# Substitutions in a helical minibinder against a bacterial nucleotidyltransferase domain-containing protein

The binder covers a mixed surface on its target, a bacterial nucleotidyltransferase domain-containing protein. The site runs from a helix bearing both leucines and charged side chains, through a loop with accessible backbone groups, into a short strand that carries an aspartate. Another helix adds an arginine and a phenylalanine.

Target sequence: MPGIFFPSSSPRFADPGRTVAELKTLSSALGERNALIERICLFGSYAEGNACARSDADVLVVLSRDRRPVRERLEEFLLAFADAPVPVDVLVCTRSELDEARKEGNRFMNRAASGIDLYRRV

Starting binder, 74 residues: EEEDEDEEEEEEELIEYLFSRIKDKFSALGRIIKRLKKAKGSKARRRALRAFKRIFMLAYYEIKMLRSILERRQ

Here is the predicted structure of the unmutated complex.
Amino acid sequence: MPGIFFPSSSPRFADPGRTVAELKTLSSALGERNALIERICLFGSYAEGNACARSDADVLVVLSRDRRPVRERLEEFLLAFADAPVPVDVLVCTRSELDEARKEGNRFMNRAASGIDLYRRV
Amino acid sequence: EEEDEDEEEEEEELIEYLFSRIKDKFSALGRIIKRLKKAKGSKARRRALRAFKRIFMLAYYEIKMLRSILERRQ
Repeated sequence: MPGIFFPSSSPRFADPGRTVAELKTLSSALGERNALIERICLFGSYAEGNACARSDADVLVVLSRDRRPVRERLEEFLLAFADAPVPVDVLVCTRSELDEARKEGNRFMNRAASGIDLYRRV
Repeated sequence: EEEDEDEEEEEEELIEYLFSRIKDKFSALGRIIKRLKKAKGSKARRRALRAFKRIFMLAYYEIKMLRSILERRQ
């Protein structure tokens, strides 16, 4: 009988675990619609277990390729997470750009790529 | 002493990162404003407005962090 406790259900961001589950659902839908998406990774407070209900989520989107300027990539993916239960900050890179950044020791990209998979293409 | 040099380098990297993120978010906001103006239907308008407000606040927090860092260096 898992329903003995009434969940705090009014605001959808009262439960960080539910937020992560919703982000996984959104990310899977994105991956199904966009074949260029290789991975979507959650990092930051939600991935580290430090999030509260009002925390912003941090997401890395890794694409197989993309020749568009950063502002067009970023617009697309910031909009893609517009229906998330919390604000989502997005980093977007190609796999080649990620590989280069990690080889060069870019700590922001290394942190982002070491997070939890929300989506990974098989 | 060596730790102090590492902390200074890490802070410089953070400053560069924040500038880059802020710039890219404002560029994306400009594009989202165009989308908001062209939105057909209440769903598209609500999504564009929500995205604009959220991205603006994310950039605002990054600006506040950048200002705090730069003020300490004075």

All structures and binding effects described here are model predictions, and experiments might show something different.

Two binder helices form the starting interface. On the first, Glu10, Glu13, Leu14 and Tyr17 meet target Arg107 and Phe108, Arg21 and Lys25 pair with target Asp89, and Ser27, Ala28, Arg31 and Arg35 lie along the target helix from Arg71 to Leu79. On the second, Arg47, Arg50 and Arg54 face the target loop from Ala82 to Pro87, while Ile55 rests against target Leu78.

Each candidate makes one substitution in the reference, meaning the best design so far, and is compared with it. The starting binder is the first reference.

## Candidate 1: Glu10Arg

Glu10Arg leaves predicted binding about the same, and the reference stands. Glutamate and arginine at this first-helix position both lie against target Arg107 and form a backbone hydrogen bond with it. Neither contact requires a negative side chain, which may be why reversing the charge matters so little.

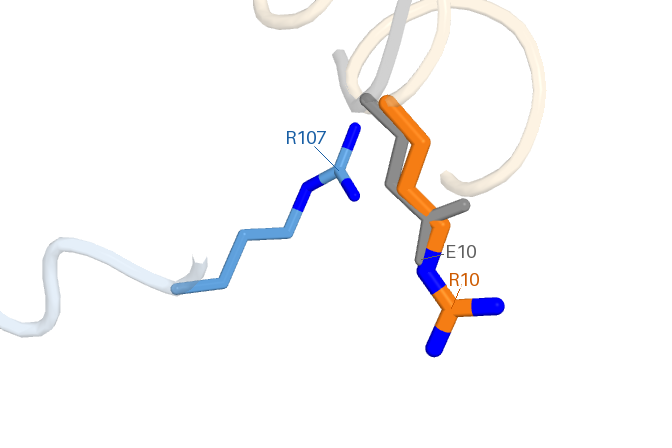
Glu10Arg beside target Arg107, with the old side chain in gray, the new one in orange and the target in blue. The close-ups each come from a single predicted structure, whose polar contacts are dashed; the description keeps to bonds found in a majority of the models.

## Candidate 2: Ile55Tyr

Ile55Tyr brings a large predicted loss and is dropped. The tyrosine keeps isoleucine's contact with target Leu78 and adds hydrogen bonds to target Asp89 and the Val90 backbone. Elsewhere, binder Arg31 loses touch with target Arg71, and binder Glu10 trades its backbone hydrogen bond to target Arg107 for a salt bridge. The ring may be too bulky here, shifting the binder at a cost that the new hydrogen bonds cannot repay.

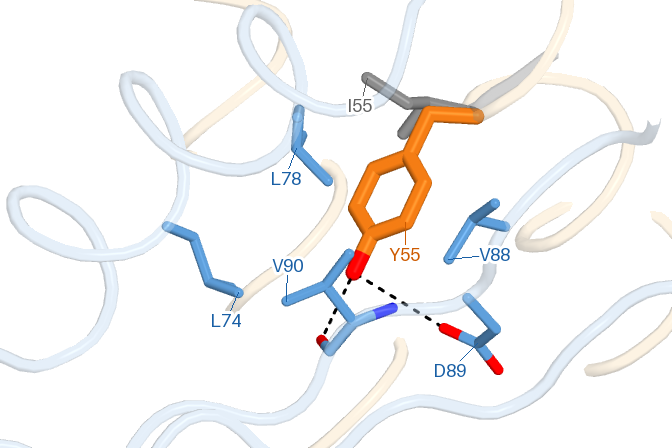
Ile55Tyr with target Leu74, Leu78, Val88, Asp89 and Val90.

## Candidate 3: Arg50Tyr

With Arg50Tyr, the candidate is predicted to bind far more weakly, so arginine stays. Binder Arg50 donates a hydrogen bond to the backbone of target Ala82, whereas the tyrosine variant cannot be placed reliably. There are thus no new contacts to interpret, though a rigid, neutral ring plausibly suits this loop less well than a flexible, positive chain.

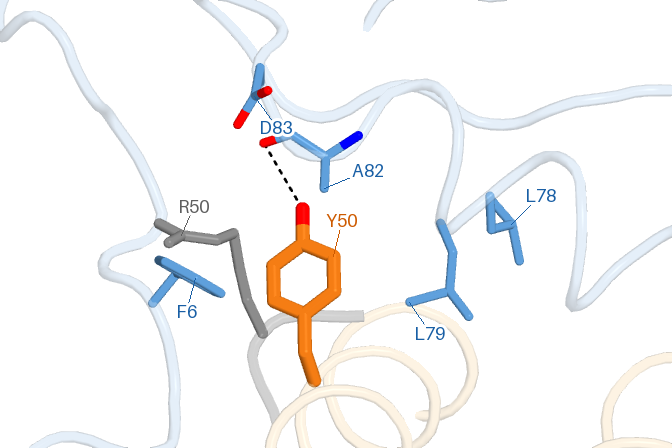
Arg50Tyr with target Phe6, Leu78, Leu79, Ala82 and Asp83.

## Candidate 4: Arg31Lys

The predicted effect of Arg31Lys is neutral, and it is not adopted. Binder Arg31 lies against target Arg71, Glu72 and Glu75, forming salt bridges with the glutamates but bringing its charge close to that of Arg71. Lysine gives up both the bridges and the close repulsion, touching Glu75 and hydrogen bonding to the Glu72 backbone. Binder Arg35 also settles against target Glu75, while binder Ser27 leaves target Arg71. These changes may roughly cancel.

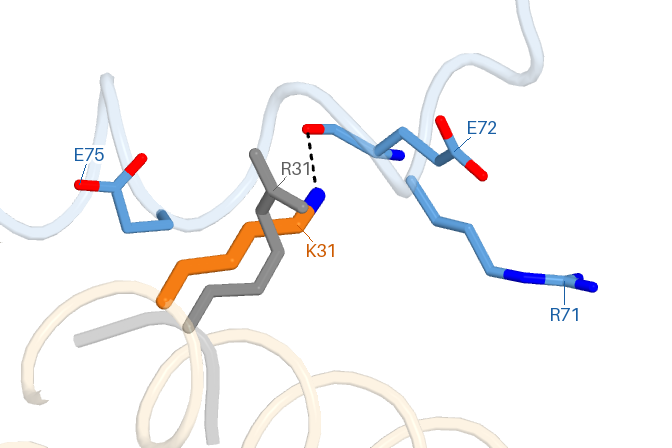
Arg31Lys beside target Arg71, Glu72 and Glu75.

## Candidate 5: Glu13Asp

Glu13Asp matches the reference in silico and does not replace it. The shorter acid preserves the salt bridge to target Arg107 and also packs against that residue. Nearby, binder Glu10 switches from a backbone hydrogen bond to a salt bridge with the same arginine. Either acid appears able to supply the charge at position 13.

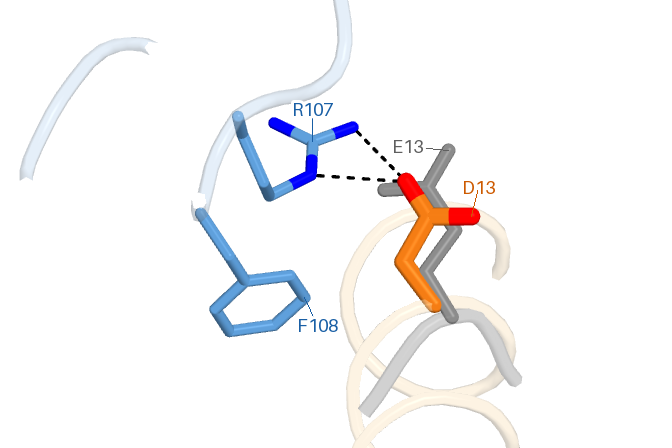
Glu13Asp with target Arg107 and Phe108.

## Candidate 6: Arg50Lys

Arg50Lys makes little difference to predicted binding, and the reference keeps its arginine. The hydrogen bond to the backbone of target Ala82 disappears, leaving lysine only grazing that residue. Set beside the tyrosine result, this suggests that a flexible, positive side chain matters more here than that particular bond.

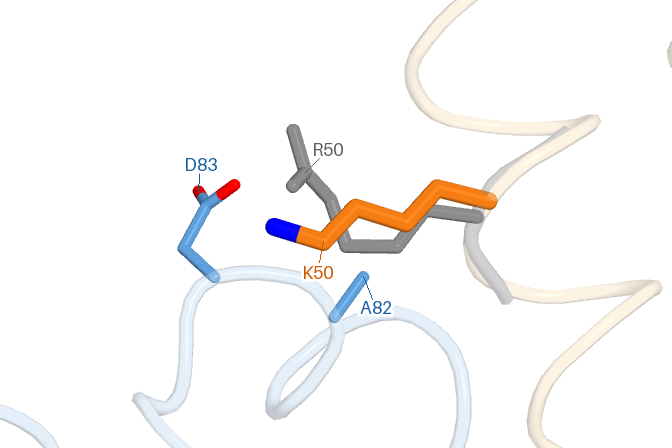
Arg50Lys beside target Ala82 and Asp83.

## Candidate 7: Tyr61Trp

No appreciable predicted change follows from Tyr61Trp, which is set aside. Tyr61, on the binder's second helix, only brushes target Asp56, and tryptophan finds no consistent partner. The position seems too peripheral for a larger ring to add useful contact.

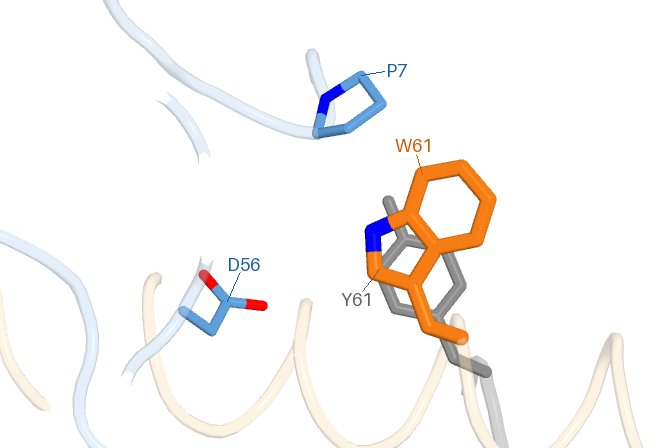
Tyr61Trp with target Pro7 and Asp56.

## Candidate 8: Glu13Leu

Glu13Leu underperforms in silico and is discarded. The salt bridge to target Arg107 gives way to a glancing contact with target Phe108, and binder Glu10 loses its backbone hydrogen bond to Arg107. Because aspartate is tolerated here, the missing negative charge is the likely cause, with leucine making too little hydrophobic contact to compensate.

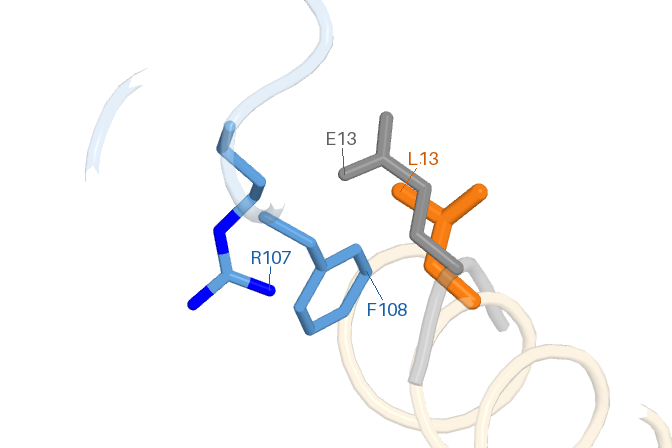
Glu13Leu beside target Arg107 and Phe108.

## Candidate 9: Arg21Tyr

The predicted effect of Arg21Tyr is strongly negative, so the reference is retained. Binder Arg21 engages the target strand through a salt bridge to Asp89, a hydrogen bond to the Val90 backbone and packing against Leu91. With tyrosine, no dependable bound arrangement emerges. Arginine's combination of reach, charge and hydrogen bond donors is probably what suits this strand, and tyrosine cannot reproduce it.

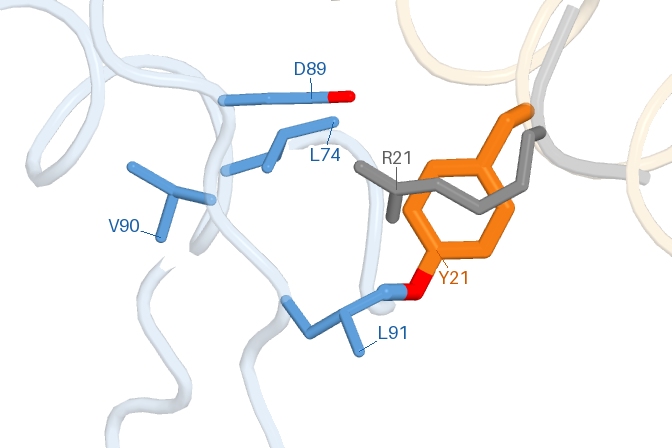
Arg21Tyr with target Leu74, Asp89, Val90 and Leu91.

## Candidate 10: Arg54Ser

Arg54Ser underperforms by a wide margin in silico and is not kept. Binder Arg54 hydrogen bonds to the backbone of target Ala82, Ala84 and Val86 and rests against Pro87. Serine retains only the proline contact, presumably because it is too short to reach across the loop's carbonyls. Binder Glu10 also loses its backbone hydrogen bond to target Arg107, and binder Arg31 parts from target Arg71, suggesting a wider shift in how the binder sits.

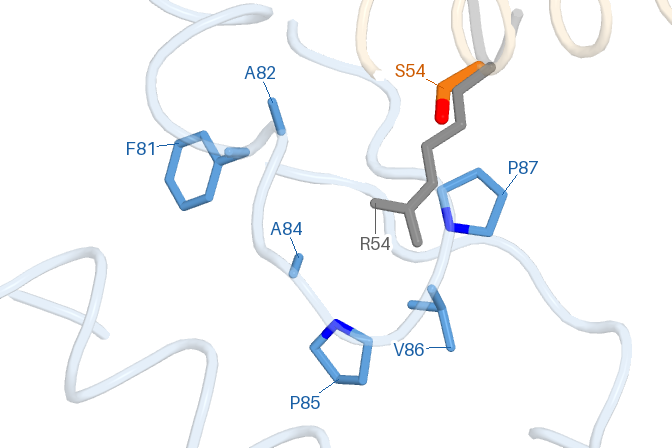
Arg54Ser with target Phe81, Ala82, Ala84, Pro85, Val86 and Pro87.

## Candidate 11: Arg31Leu

Arg31Leu gives a predicted gain, and this candidate becomes the reference. Leucine packs against target Arg71, Glu72 and Glu75 as arginine does, but without the salt bridges to the glutamates or the repulsion from Arg71.

Charged side chains have hydrocarbon stems that can support nonpolar packing. Lysine also avoids the close repulsion yet brings no predicted gain, so relief of that repulsion seems insufficient alone. Leucine's likely advantage is that it removes the charge while keeping contact across the whole patch.

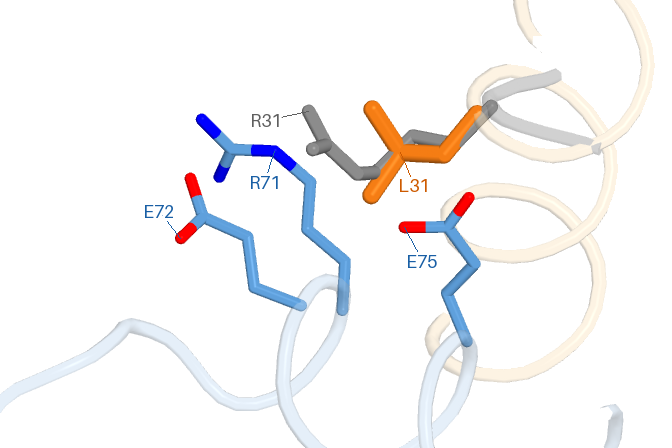
Arg31Leu beside target Arg71, Glu72 and Glu75.

## Candidate 12: Glu10Arg

Made in the reference that now carries Leu31, Glu10Arg again has a neutral predicted effect and is left out. The packing and backbone hydrogen bond with target Arg107 persist. The two positive charges now lie close together, but with no evident penalty, perhaps because solvent screens them.

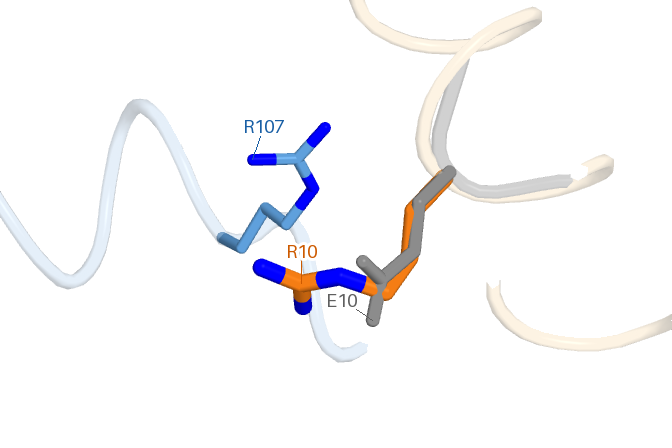
Glu10Arg with target Arg107.

## Candidate 13: Ile55Thr

The Ile55Thr candidate is predicted to bind more tightly and becomes the reference, carrying both Leu31 and Thr55. Threonine touches target Leu78 just as isoleucine does, and the only change elsewhere is that binder Arg47 no longer packs against target Ala82. These contacts do not explain the gain. Given the large predicted loss with tyrosine, one possibility is that a smaller side chain lets the second helix sit more comfortably.

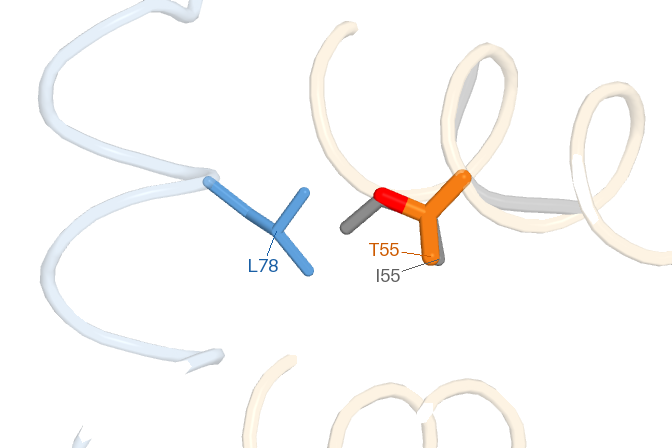
Ile55Thr beside target Leu78.

## Candidate 14: Arg47Lys

Predicted binding holds steady with Arg47Lys, so arginine remains. Binder Arg47 hydrogen bonds to the backbone of target Leu79 and lies against target Asp83, forming a salt bridge. Lysine keeps the bridge, loses the hydrogen bond and packs against target Ala82 instead. The shared charge pairing appears sufficient.

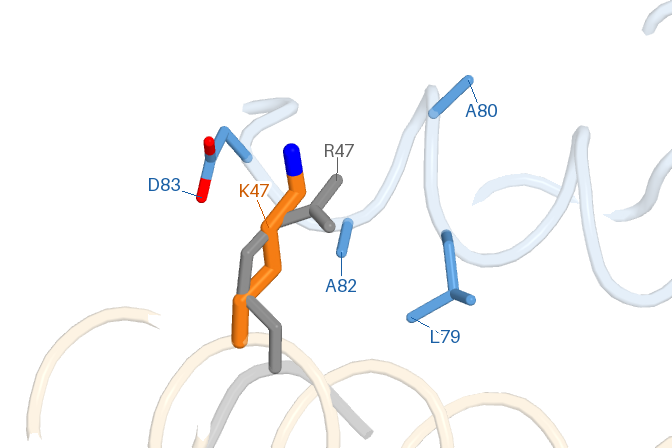
Arg47Lys with target Leu79, Ala80, Ala82 and Asp83.

## Candidate 15: Glu10Gln

Glu10Gln performs on a par with the reference in silico and is not carried forward. In this reference, binder Glu10 touches target Arg107 and forms a salt bridge with it. Neutral glutamine stays in contact and makes a backbone hydrogen bond instead, which suggests that this bridge is easily replaced.

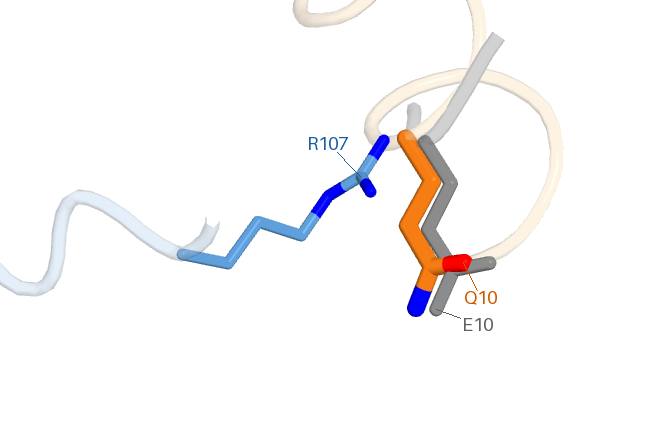
Glu10Gln beside target Arg107.

## Candidate 16: Arg50Lys

With Leu31 and Thr55 in place, Arg50Lys yields neither a predicted gain nor a loss, and the reference is unchanged. Binder Arg50 now has a salt bridge to target Asp83 as well as its hydrogen bond to the Ala82 backbone. Lysine loses both and scarcely reaches Ala82. The contacts do not account for this tolerance, although lysine may retain a longer-range attraction to Asp83.

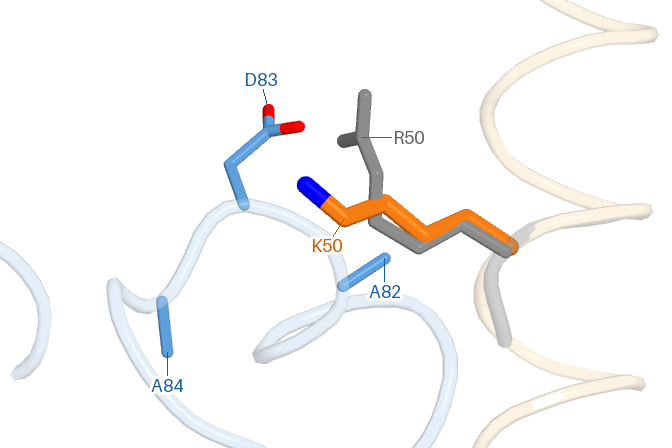
Arg50Lys with target Ala82, Asp83 and Ala84.

## Candidate 17: Glu10Arg

In the same reference, Glu10Arg is predicted to bind about as well and is not adopted. Here it replaces a salt bridge to target Arg107 with a close pair of like charges, while keeping the packing and adding a backbone hydrogen bond. As with glutamine, the charge at position 10 appears to count for little.

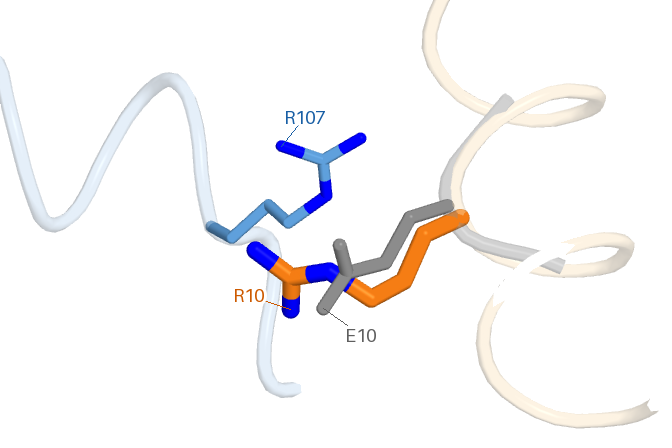
Glu10Arg next to target Arg107.

## Candidate 18: Tyr17Phe

The predicted effect of Tyr17Phe is negligible, and tyrosine stays. Both rings rest on target Phe108, and phenylalanine also reaches target Leu91. The hydroxyl therefore seems dispensable, and the added contact brings no clear benefit.

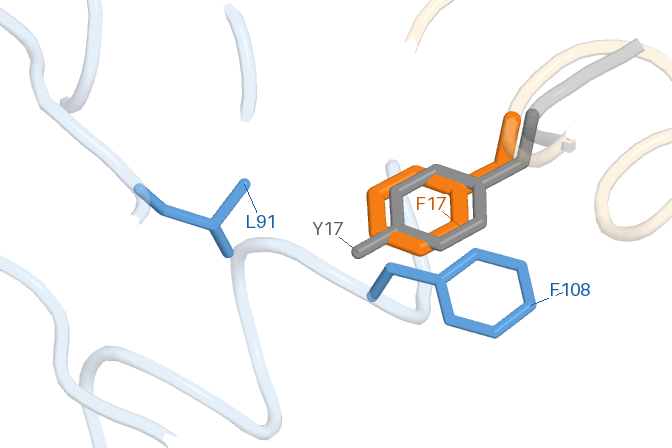
Tyr17Phe with target Leu91 and Phe108.

## The final design

The best design overall is candidate 13, which combines Arg31Leu and Ile55Thr. It is predicted to bind more tightly than the starting binder, and its interface is modelled with confidence.

Final sequence: EEEDEDEEEEEEELIEYLFSRIKDKFSALGLIIKRLKKAKGSKARRRALRAFKRTFMLAYYEIKMLRSILERRQ

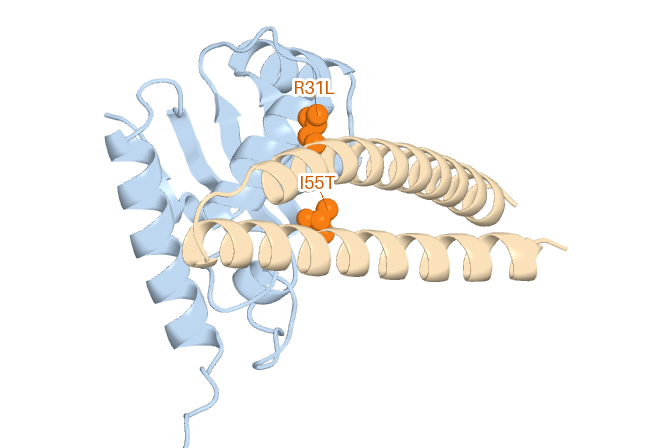
The whole final complex, with the target in pale blue, the binder in pale orange and the side chains from Arg31Leu and Ile55Thr as orange spheres.

## What this target wants from a binder

The predictions favor long, positive hydrogen bond donors facing the target's strand and loop. Binder Arg21, against target Asp89 to Leu91, and binder Arg54, against the loop backbone, appear to carry much of the interface, though each is tested with only one replacement. Binder positions 47 and 50 accept either arginine or lysine near target Asp83.

Along the target helix from Arg71 to Leu79, the predictions favor uncharged side chains at two binder positions: leucine at 31, despite its charged surroundings, and compact threonine at 55. Near target Arg107 and Phe108, they favor an acid of either length at binder position 13 and accept tyrosine or phenylalanine at 17. Positions 10 and 61 respond little to the substitutions tried. Other binder contacts, including Leu14, Lys25, Arg35 and Leu58, remain untested.

The substitutions to avoid, on these predictions, are tyrosine at binder positions 21, 50 or 55, a short side chain such as serine at 54, and a nonpolar replacement for the acid at 13. Extra polar contacts are an unreliable guide on this surface: Tyr55 adds hydrogen bonds with a large predicted loss, while Leu31 gives up salt bridges with a predicted gain.